# Replacements in a nanobody against a bacterial RelE/ParE family toxin

The target, a type II toxin-antitoxin system toxin of the RelE/ParE family: MTIALSPQARQDLRQLYQQIAQDDPEAADRVLARTVEVIGMLASGGVEGREVHLADGRQVRTWPVPPYRIYYRKTAEVFQVVRVYHQARRSIER

The starting nanobody, numbered sequentially along its chain: EVQLVESGGGLVQAGGSLRLSCVASGITISNRILAWYRQPPGNERDWVATIHNSFTVEADSVKGRFTVSRDNAKNTLYLQMNSLEPEDTATYYCWDHPRRIWGQGTLVTVSS

The two are predicted to dock like this:
């Protein structure tokens, strides 16, 4: 199982770090590390997030890492992180 | 007692390569969440890459150019930096998530 991040998900992670680190660099590190840890857990296949549709029509699964959510999809060979999106922002779900 | 020591920084021309090392003591780095961060002159510290077990993830700005690896026998984390750009100029730090420990940093300067 290969773990891949979409270009937007990579930007999401960097922006997540930058936004939190403005006020609390140690909290930024914790949220980033926790998000990476949860991505690894989801890719291992022991648990699955709920299915949702994104506003653009893509069918994905989602899992919370407060204050963010991971949006991902999974094939037989690839686990792809689609977005890492702040829960307080306008929803990207249908 | 726990220390992380970065090395391998220096002056390099744009397009060049460097390999940074982070030697750990007082902890065993296998199976830990470890990261590279960087702080450009006059700017905030920013995330570069994280390694968890064999899974690595890189920031969008460095994907395809930087590779994180670790050598458990040497208790060392590496950052291989290729196709360096002037925007990569920064002090680079390694970070051990469980211990929340920074190293002292190593300066990388990329000239145009």
């Amino acid at each position: 199982m290969t773990i891949a991040l979409s270009p937007q998900a990579r930007q999401d992670l960097r922006q997540l770090y930058q936004q939190i680190a403005q006020d609390d660099p140690e909290a930024a590190d914790r949220v980033l590390a926790r998000t990476v840890e949860v991505i690894g857990m989801l890719a291992s296949g022991g648990v699955e997030g709920r299915e949702v549709h994104l506003a653009d029509g893509r069918q994905v699964r989602t899992w919370p890492v407060p204050p963010y959510r991971i949006y991902y999809r999974k094939t037989a060979e690839v686990f792809q992180v689609v977005r890492v999106y702040h829960q307080a922002r306008r929803s990207i779900e249908r | 007692e726990v220390q992380l020591v970065e090395s391998g920084g220096g002056l390099v021309q744009a397009g060049g390569s460097l390999r940074l090392s982070c030697v750990a003591s007082g902890i065993t780095i296998s199976n830990r969440i470890l990261a590279w961060y960087r702080q450009p002159p006059g700017n905030e510290r920013d995330w570069v890459a994280t390694i968890h077990n064999s899974f690595t993830v890189e920031a969008d700005s460095v994907k395809g150019r930087f590779t994180v690896s670790r050598d458990n026998a040497k208790n060392t984390l590496y950052l291989q930096m290729n196709s360096l750009e002037p925007e990569d100029t920064a002090t680079y730090y390694c970070w051990d998530h469980p211990r929340r420990i920074w190293g002292q940093g190593t300066l990388v300067t990329v000239s145009s």

All structures here were computed, and every statement about binding is a prediction drawn from them, not a measurement.

## Step 1: Aspartate at 52 and 58

With aspartate in place of both His52 and Glu58 in the nanobody's CDR2, predicted affinity fell sharply. His52 had grazed the toxin's Val36 and Glu37, while Glu58 had held the toxin's Arg10 through a salt bridge and a backbone hydrogen bond. The variant could not be placed reliably, and the step did not separate the two replacements. The starting design remained the parent.

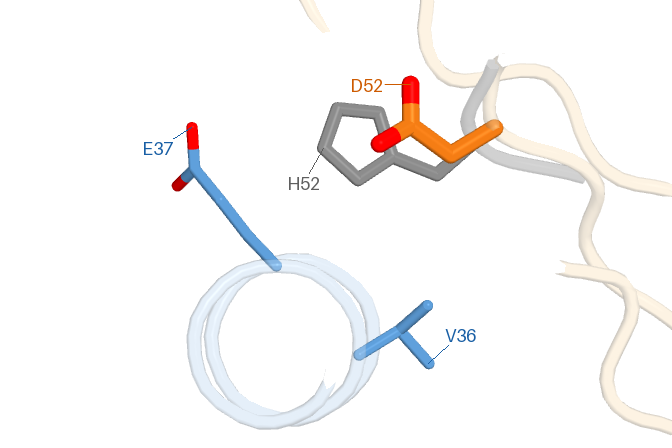
Aspartate in place of His52, laid onto the parent's pose near Val36 and Glu37, with the old side chain gray, the new one orange and toxin residues blue. In every panel, a dashed line is a polar contact in that particular model; only those that persist from model to model count as bonds in the text.

## Step 2: Phenylalanine at 58, asparagine at 97

Phenylalanine in place of Glu58, together with asparagine in place of His97 in CDR3, had a strongly negative predicted effect. The nanobody sat differently: position 58 traded the toxin's Arg10 for a backbone hydrogen bond to its Gln18, and position 97 left the toxin's Arg30 and Ala33 for Asp29. Losing the salt bridge may have contributed, but neither replacement was tested alone.

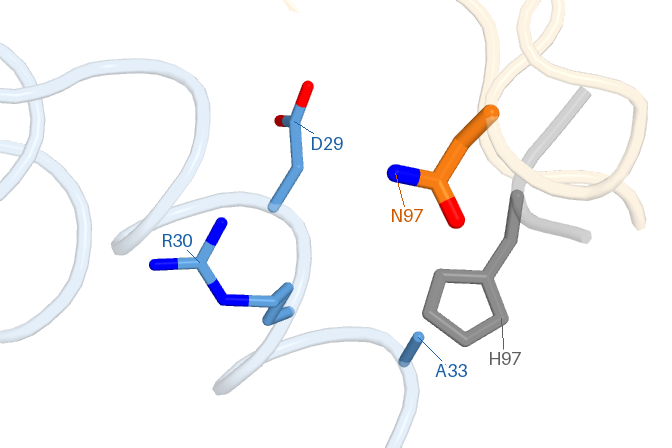
Asparagine in place of His97, with the toxin's Asp29, Arg30 and Ala33.

## Step 3: Lysine at 50

Lysine in place of Thr50 in CDR2 made predicted affinity fall steeply. The threonine had rested against the toxin's Val36, and the variant found no dependable position. A long, charged side chain probably fitted poorly against this nonpolar part of the helix.

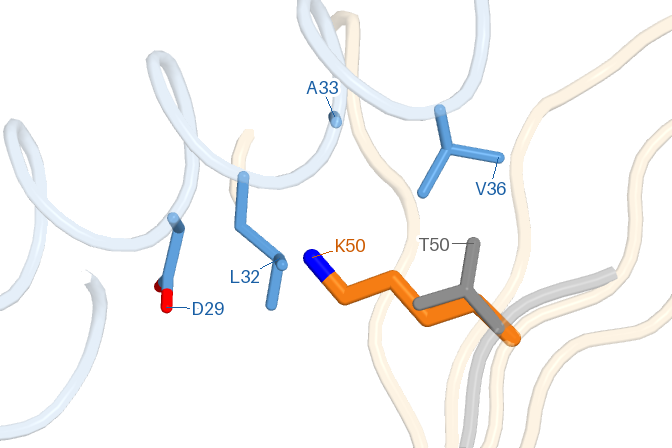
Lysine in place of Thr50, laid onto the parent's pose, with the toxin's Asp29, Leu32, Ala33 and Val36.

## Step 4: Arginine at 95

Arginine in place of Trp95 in CDR3 left predicted affinity about level. The tryptophan had lain against the toxin's Asp29, whereas the arginine formed a salt bridge with its Glu26. The new charge pair may simply have offset the lost packing, and the parent kept tryptophan.

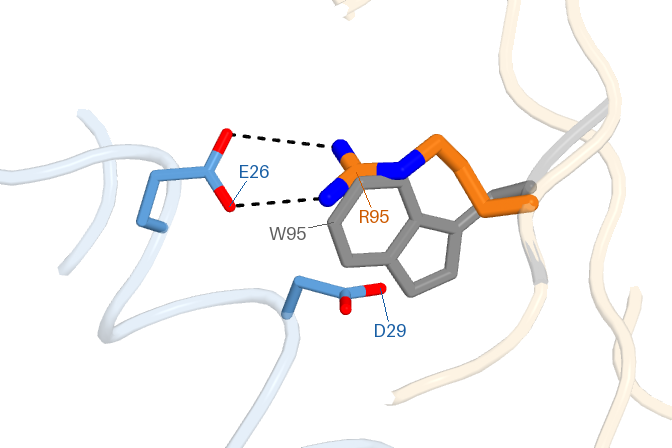
Arginine in place of Trp95, with the toxin's Glu26 and Asp29.

## Step 5: Glutamate at 57

The predicted effect of glutamate in place of Val57 in CDR2 was large and negative. Valine had nestled against the toxin's Leu5 and Val36, and without it the binding arrangement became uncertain. A carboxylate among these hydrophobic residues would likely give up water without gaining a partner.

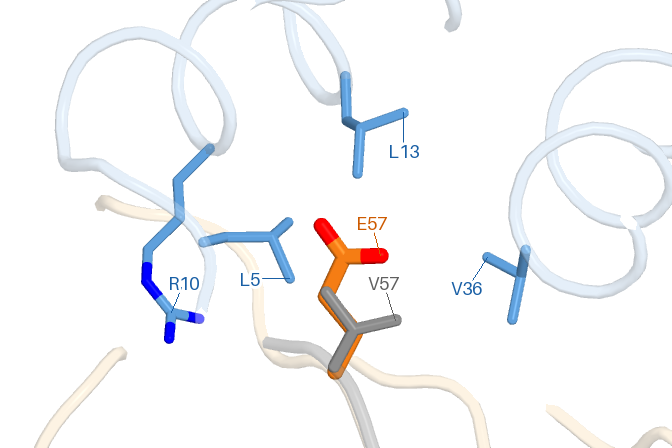
Glutamate in place of Val57, laid onto the parent's pose, with the toxin's Leu5, Arg10, Leu13 and Val36.

## Step 6: Arginine at 57

With arginine in place of Val57, predicted affinity fell far below the parent's. Again no trustworthy complex emerged. Since both charges fared badly, the patch around the toxin's Leu5 and Val36 seemed to call for a nonpolar neighbor.

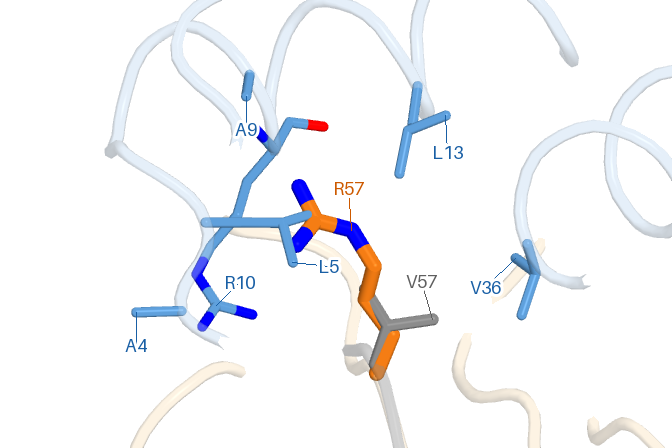
Arginine in place of Val57, laid onto the parent's pose, with the toxin's Ala4, Leu5, Ala9, Arg10, Leu13 and Val36.

## Step 7: Serine at 100

Serine in place of Arg100 in CDR3 had an essentially neutral predicted effect. The arginine had touched the toxin's Arg30, bringing two positive charges together, while serine made no lasting contact. Any relief from repulsion was perhaps cancelled by the lost packing, and the replacement was not kept.

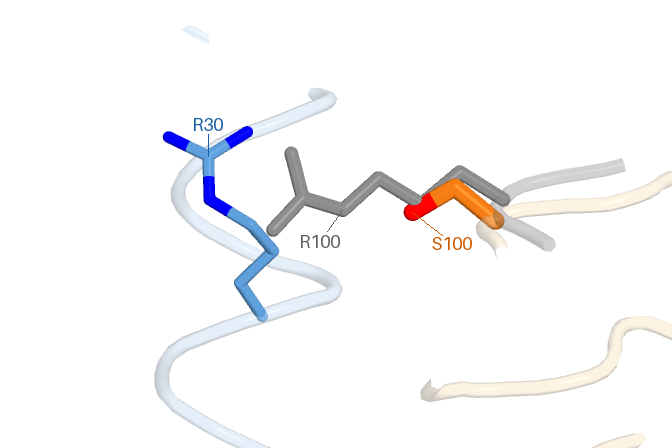
Serine in place of Arg100, with the toxin's Arg30.

## Step 8: Threonine at 33 and 55

Threonine in place of both Ile33 in CDR1 and Phe55 in CDR2 hardly moved predicted affinity. Isoleucine had leaned on the toxin's Glu37; Thr33 hydrogen-bonded to it and touched the toxin's Ala33. Thr55 kept the toxin's Ile3 and Val36 and reached Gly40, but lost Leu5 and Ile39. Elsewhere, the nanobody's Asp46 released the toxin's Arg14 and Gln18. Gains and losses may have balanced, and the parent stayed.

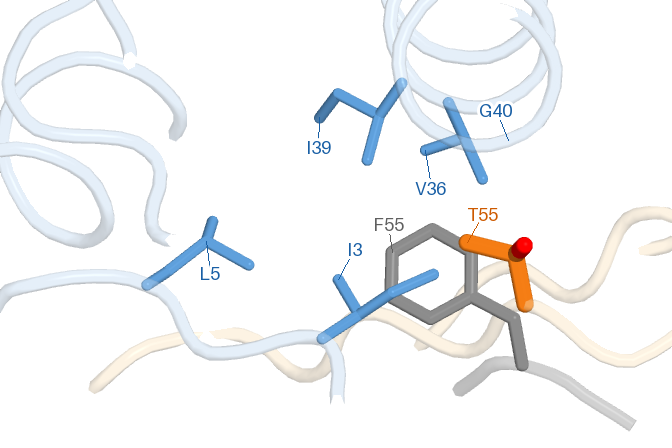
Threonine in place of Phe55, with the toxin's Ile3, Leu5, Val36, Ile39 and Gly40.

## Step 9: Aspartate at 52

Aspartate in place of His52, this time alone, produced a large fall in predicted affinity. The variant could not be positioned with confidence. Histidine's contact had been light, so the likelier cause was the new negative charge near the toxin's Glu37 and nonpolar Val36. This replacement could by itself have accounted for step 1.

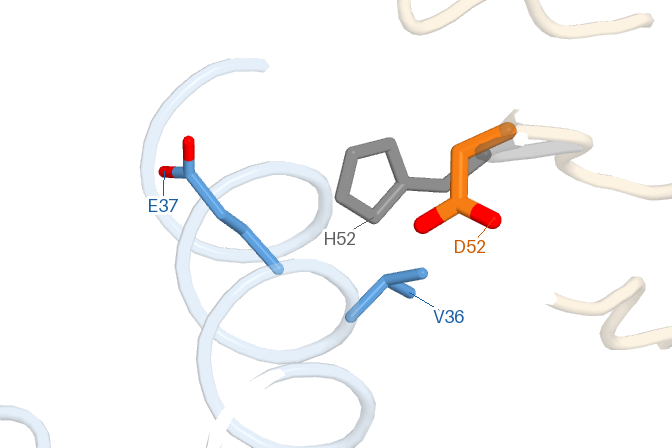
Aspartate in place of His52, laid onto the parent's pose, with the toxin's Val36 and Glu37.

## Step 10: Glutamate at 50

For glutamate in place of Thr50, the predicted effect was heavily negative. As with lysine, no convincing complex formed. The spot facing the toxin's Val36 appeared to suit a compact, uncharged side chain better than a longer one of either charge.

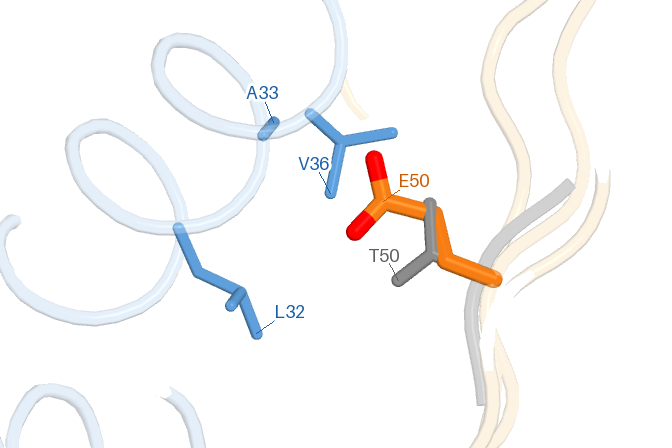
Glutamate in place of Thr50, laid onto the parent's pose, with the toxin's Leu32, Ala33 and Val36.

## Step 11: Glutamine at 97

Predicted affinity held steady with glutamine in place of His97. Glutamine retained the contact with the toxin's Ala33 and dropped the one with its Arg30, suggesting that the latter was dispensable. The parent was unchanged.

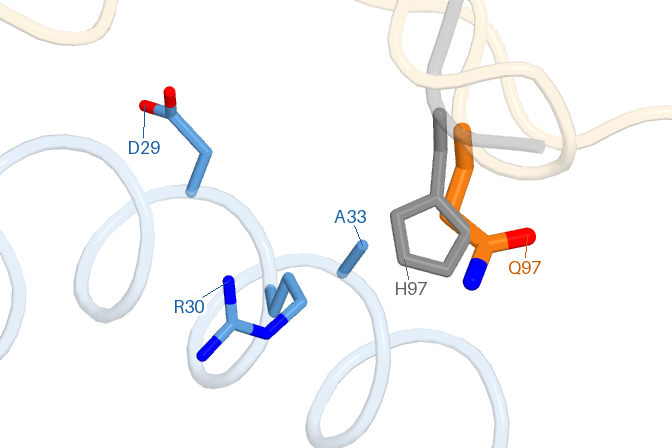
Glutamine in place of His97, with the toxin's Asp29, Arg30 and Ala33.

## Step 12: Lysine at 53, tyrosine at 97

With lysine in place of Asn53 in CDR2 and tyrosine in place of His97, predicted affinity rose. Neither residue at 53 touched the toxin consistently, and Tyr97 lay against the toxin's Ala33 without reaching Arg30. The nanobody's Arg38 no longer sat near the toxin's like-charged Arg14, though the nanobody's Tyr37 stopped packing against the toxin's Asp29.

A broader ring over the small alanine, or reduced repulsion, might have helped, but neither replacement could be credited alone. Both were carried into the new parent.

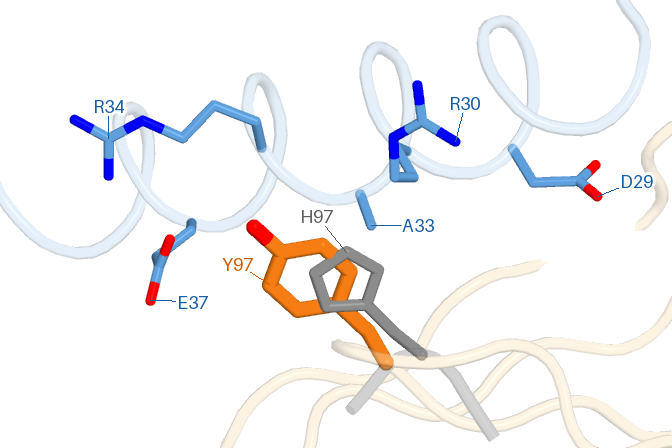
Tyrosine in place of His97, with the toxin's Asp29, Arg30, Ala33, Arg34 and Glu37.

## Step 13: Lysine at 50

In the new parent, lysine in place of Thr50 had a negative predicted effect. The nanobody shifted, and lysine left the toxin's Val36 to hydrogen-bond with its Tyr17 and form a salt bridge with its Asp29. Meanwhile, the nanobody's Arg45 lost its own bridge to Asp29, and its Ile33 lost the toxin's Glu37. Lysine seemed to satisfy its charge only by disturbing other contacts, so threonine stayed.

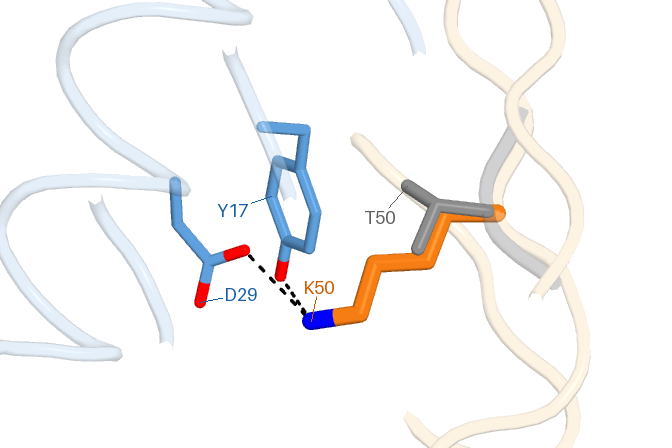
Lysine in place of Thr50, with the parent laid onto the new pose and the toxin's Tyr17 and Asp29 drawn.

## Step 14: Threonine at 57

Threonine in place of Val57 brought a steep fall in predicted affinity. The nanobody adopted another orientation, with position 57 against the toxin's Arg14 and Tyr17 instead of Leu5 and Val36. Threonine is shaped like valine but swaps a methyl for a hydroxyl, so polarity probably linked all the losses at this position.

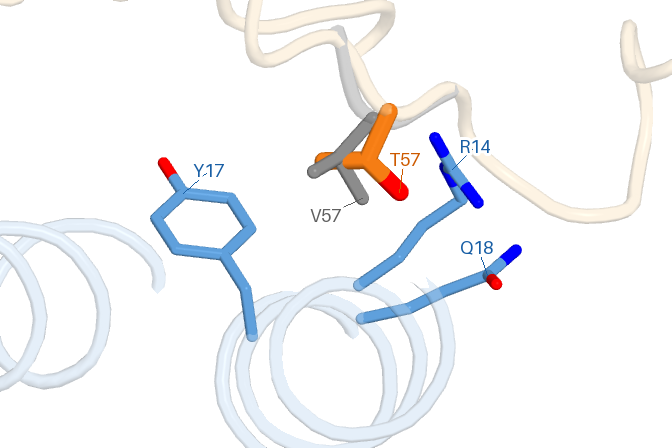
Threonine in place of Val57, with the parent laid onto the new pose and the toxin's Arg14, Tyr17 and Gln18 drawn.

## Step 15: Leucine at 33

Leucine in place of Ile33 was strongly negative in its predicted effect. It kept the parent's contacts with the toxin's Ala33 and Glu37 and added Val36, while the nanobody's Trp95 lost the toxin's Ala33. These small differences did not explain so large a fall. Branching next to the backbone, shared by isoleucine and the threonine of step 8, may have mattered.

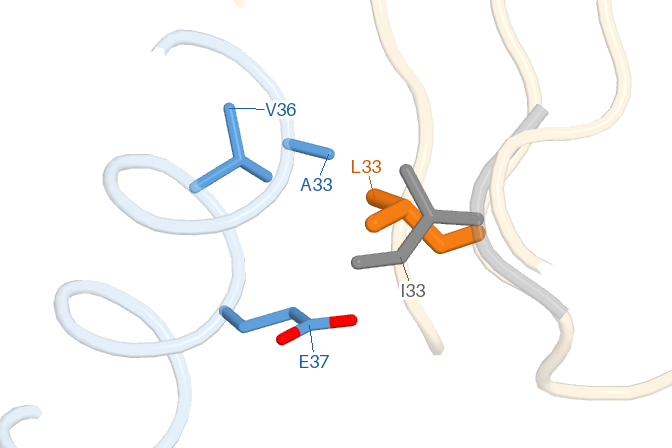
Leucine in place of Ile33, with the toxin's Ala33, Val36 and Glu37.

## Step 16: Leucine at 55

With leucine in place of Phe55, predicted affinity rose sharply. In this parent, phenylalanine had touched the toxin's Ile3, Val36, Ile39 and Gly40; leucine exchanged Gly40 for Leu5. The nanobody's Lys53 gained a hydrogen bond to the Gly40 backbone, and its Ile33 reached Val36.

Some contacts went, including those from the nanobody's Val57 to Leu5 and from its Asp46 to the toxin's Arg14. Still, the smaller hydrophobic side chain probably seated CDR2 better between strand and helix, and it was kept.

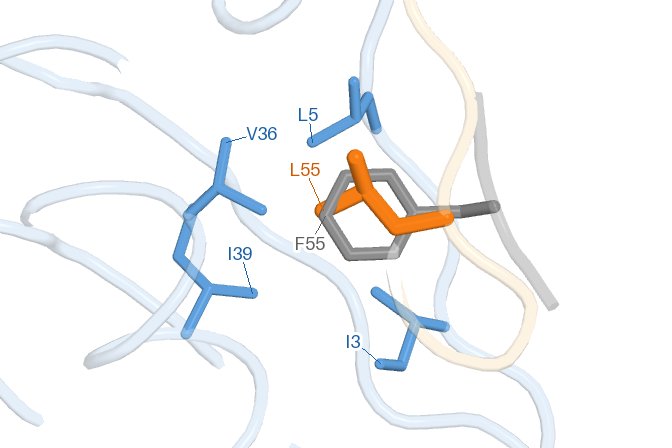
Leucine in place of Phe55, with the parent laid onto the new pose and the toxin's Ile3, Leu5, Val36 and Ile39 drawn.

## The resulting design

The best design carried Lys53, Leu55 and Tyr97. Its interface was modeled with confidence, and its predicted affinity stood far above the start's.

Its sequence: EVQLVESGGGLVQAGGSLRLSCVASGITISNRILAWYRQPPGNERDWVATIHKSLTVEADSVKGRFTVSRDNAKNTLYLQMNSLEPEDTATYYCWDYPRRIWGQGTLVTVSS

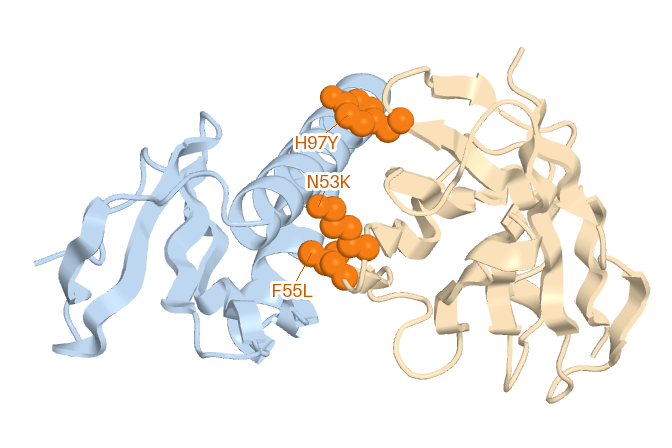
The whole final complex, with the toxin pale blue, the nanobody pale orange and the side chains differing from the start as orange spheres.

## What this toxin wants from a binder

The predictions favored nonpolar cover for the toxin's Ile3, Leu5, Leu13, Val36 and Ile39. On the nanobody, that meant leucine at 55, valine at 57, which ended against Leu13, and a compact, uncharged threonine at 50. Isoleucine at 33 and tyrosine at 97 covered the helix around the toxin's Ala33, though tyrosine was favored only alongside Lys53.

Other contacts framed this core in the final model. The nanobody's Trp47 lay against the toxin's Arg14, Tyr17 and Leu32, its Tyr37 hydrogen-bonded to Asp29, and its Asp60 formed a salt bridge with Arg14. These positions were never varied. Nanobody positions 95 and 100 tolerated the replacements tried, while Glu58 was never changed alone.

The predictions argued against long, charged side chains at 50, polar or charged ones at 57, aspartate at 52 and leucine at 33. They favored a close nonpolar fit over added salt bridges, which never came with a rise in predicted affinity when a replaced residue formed them.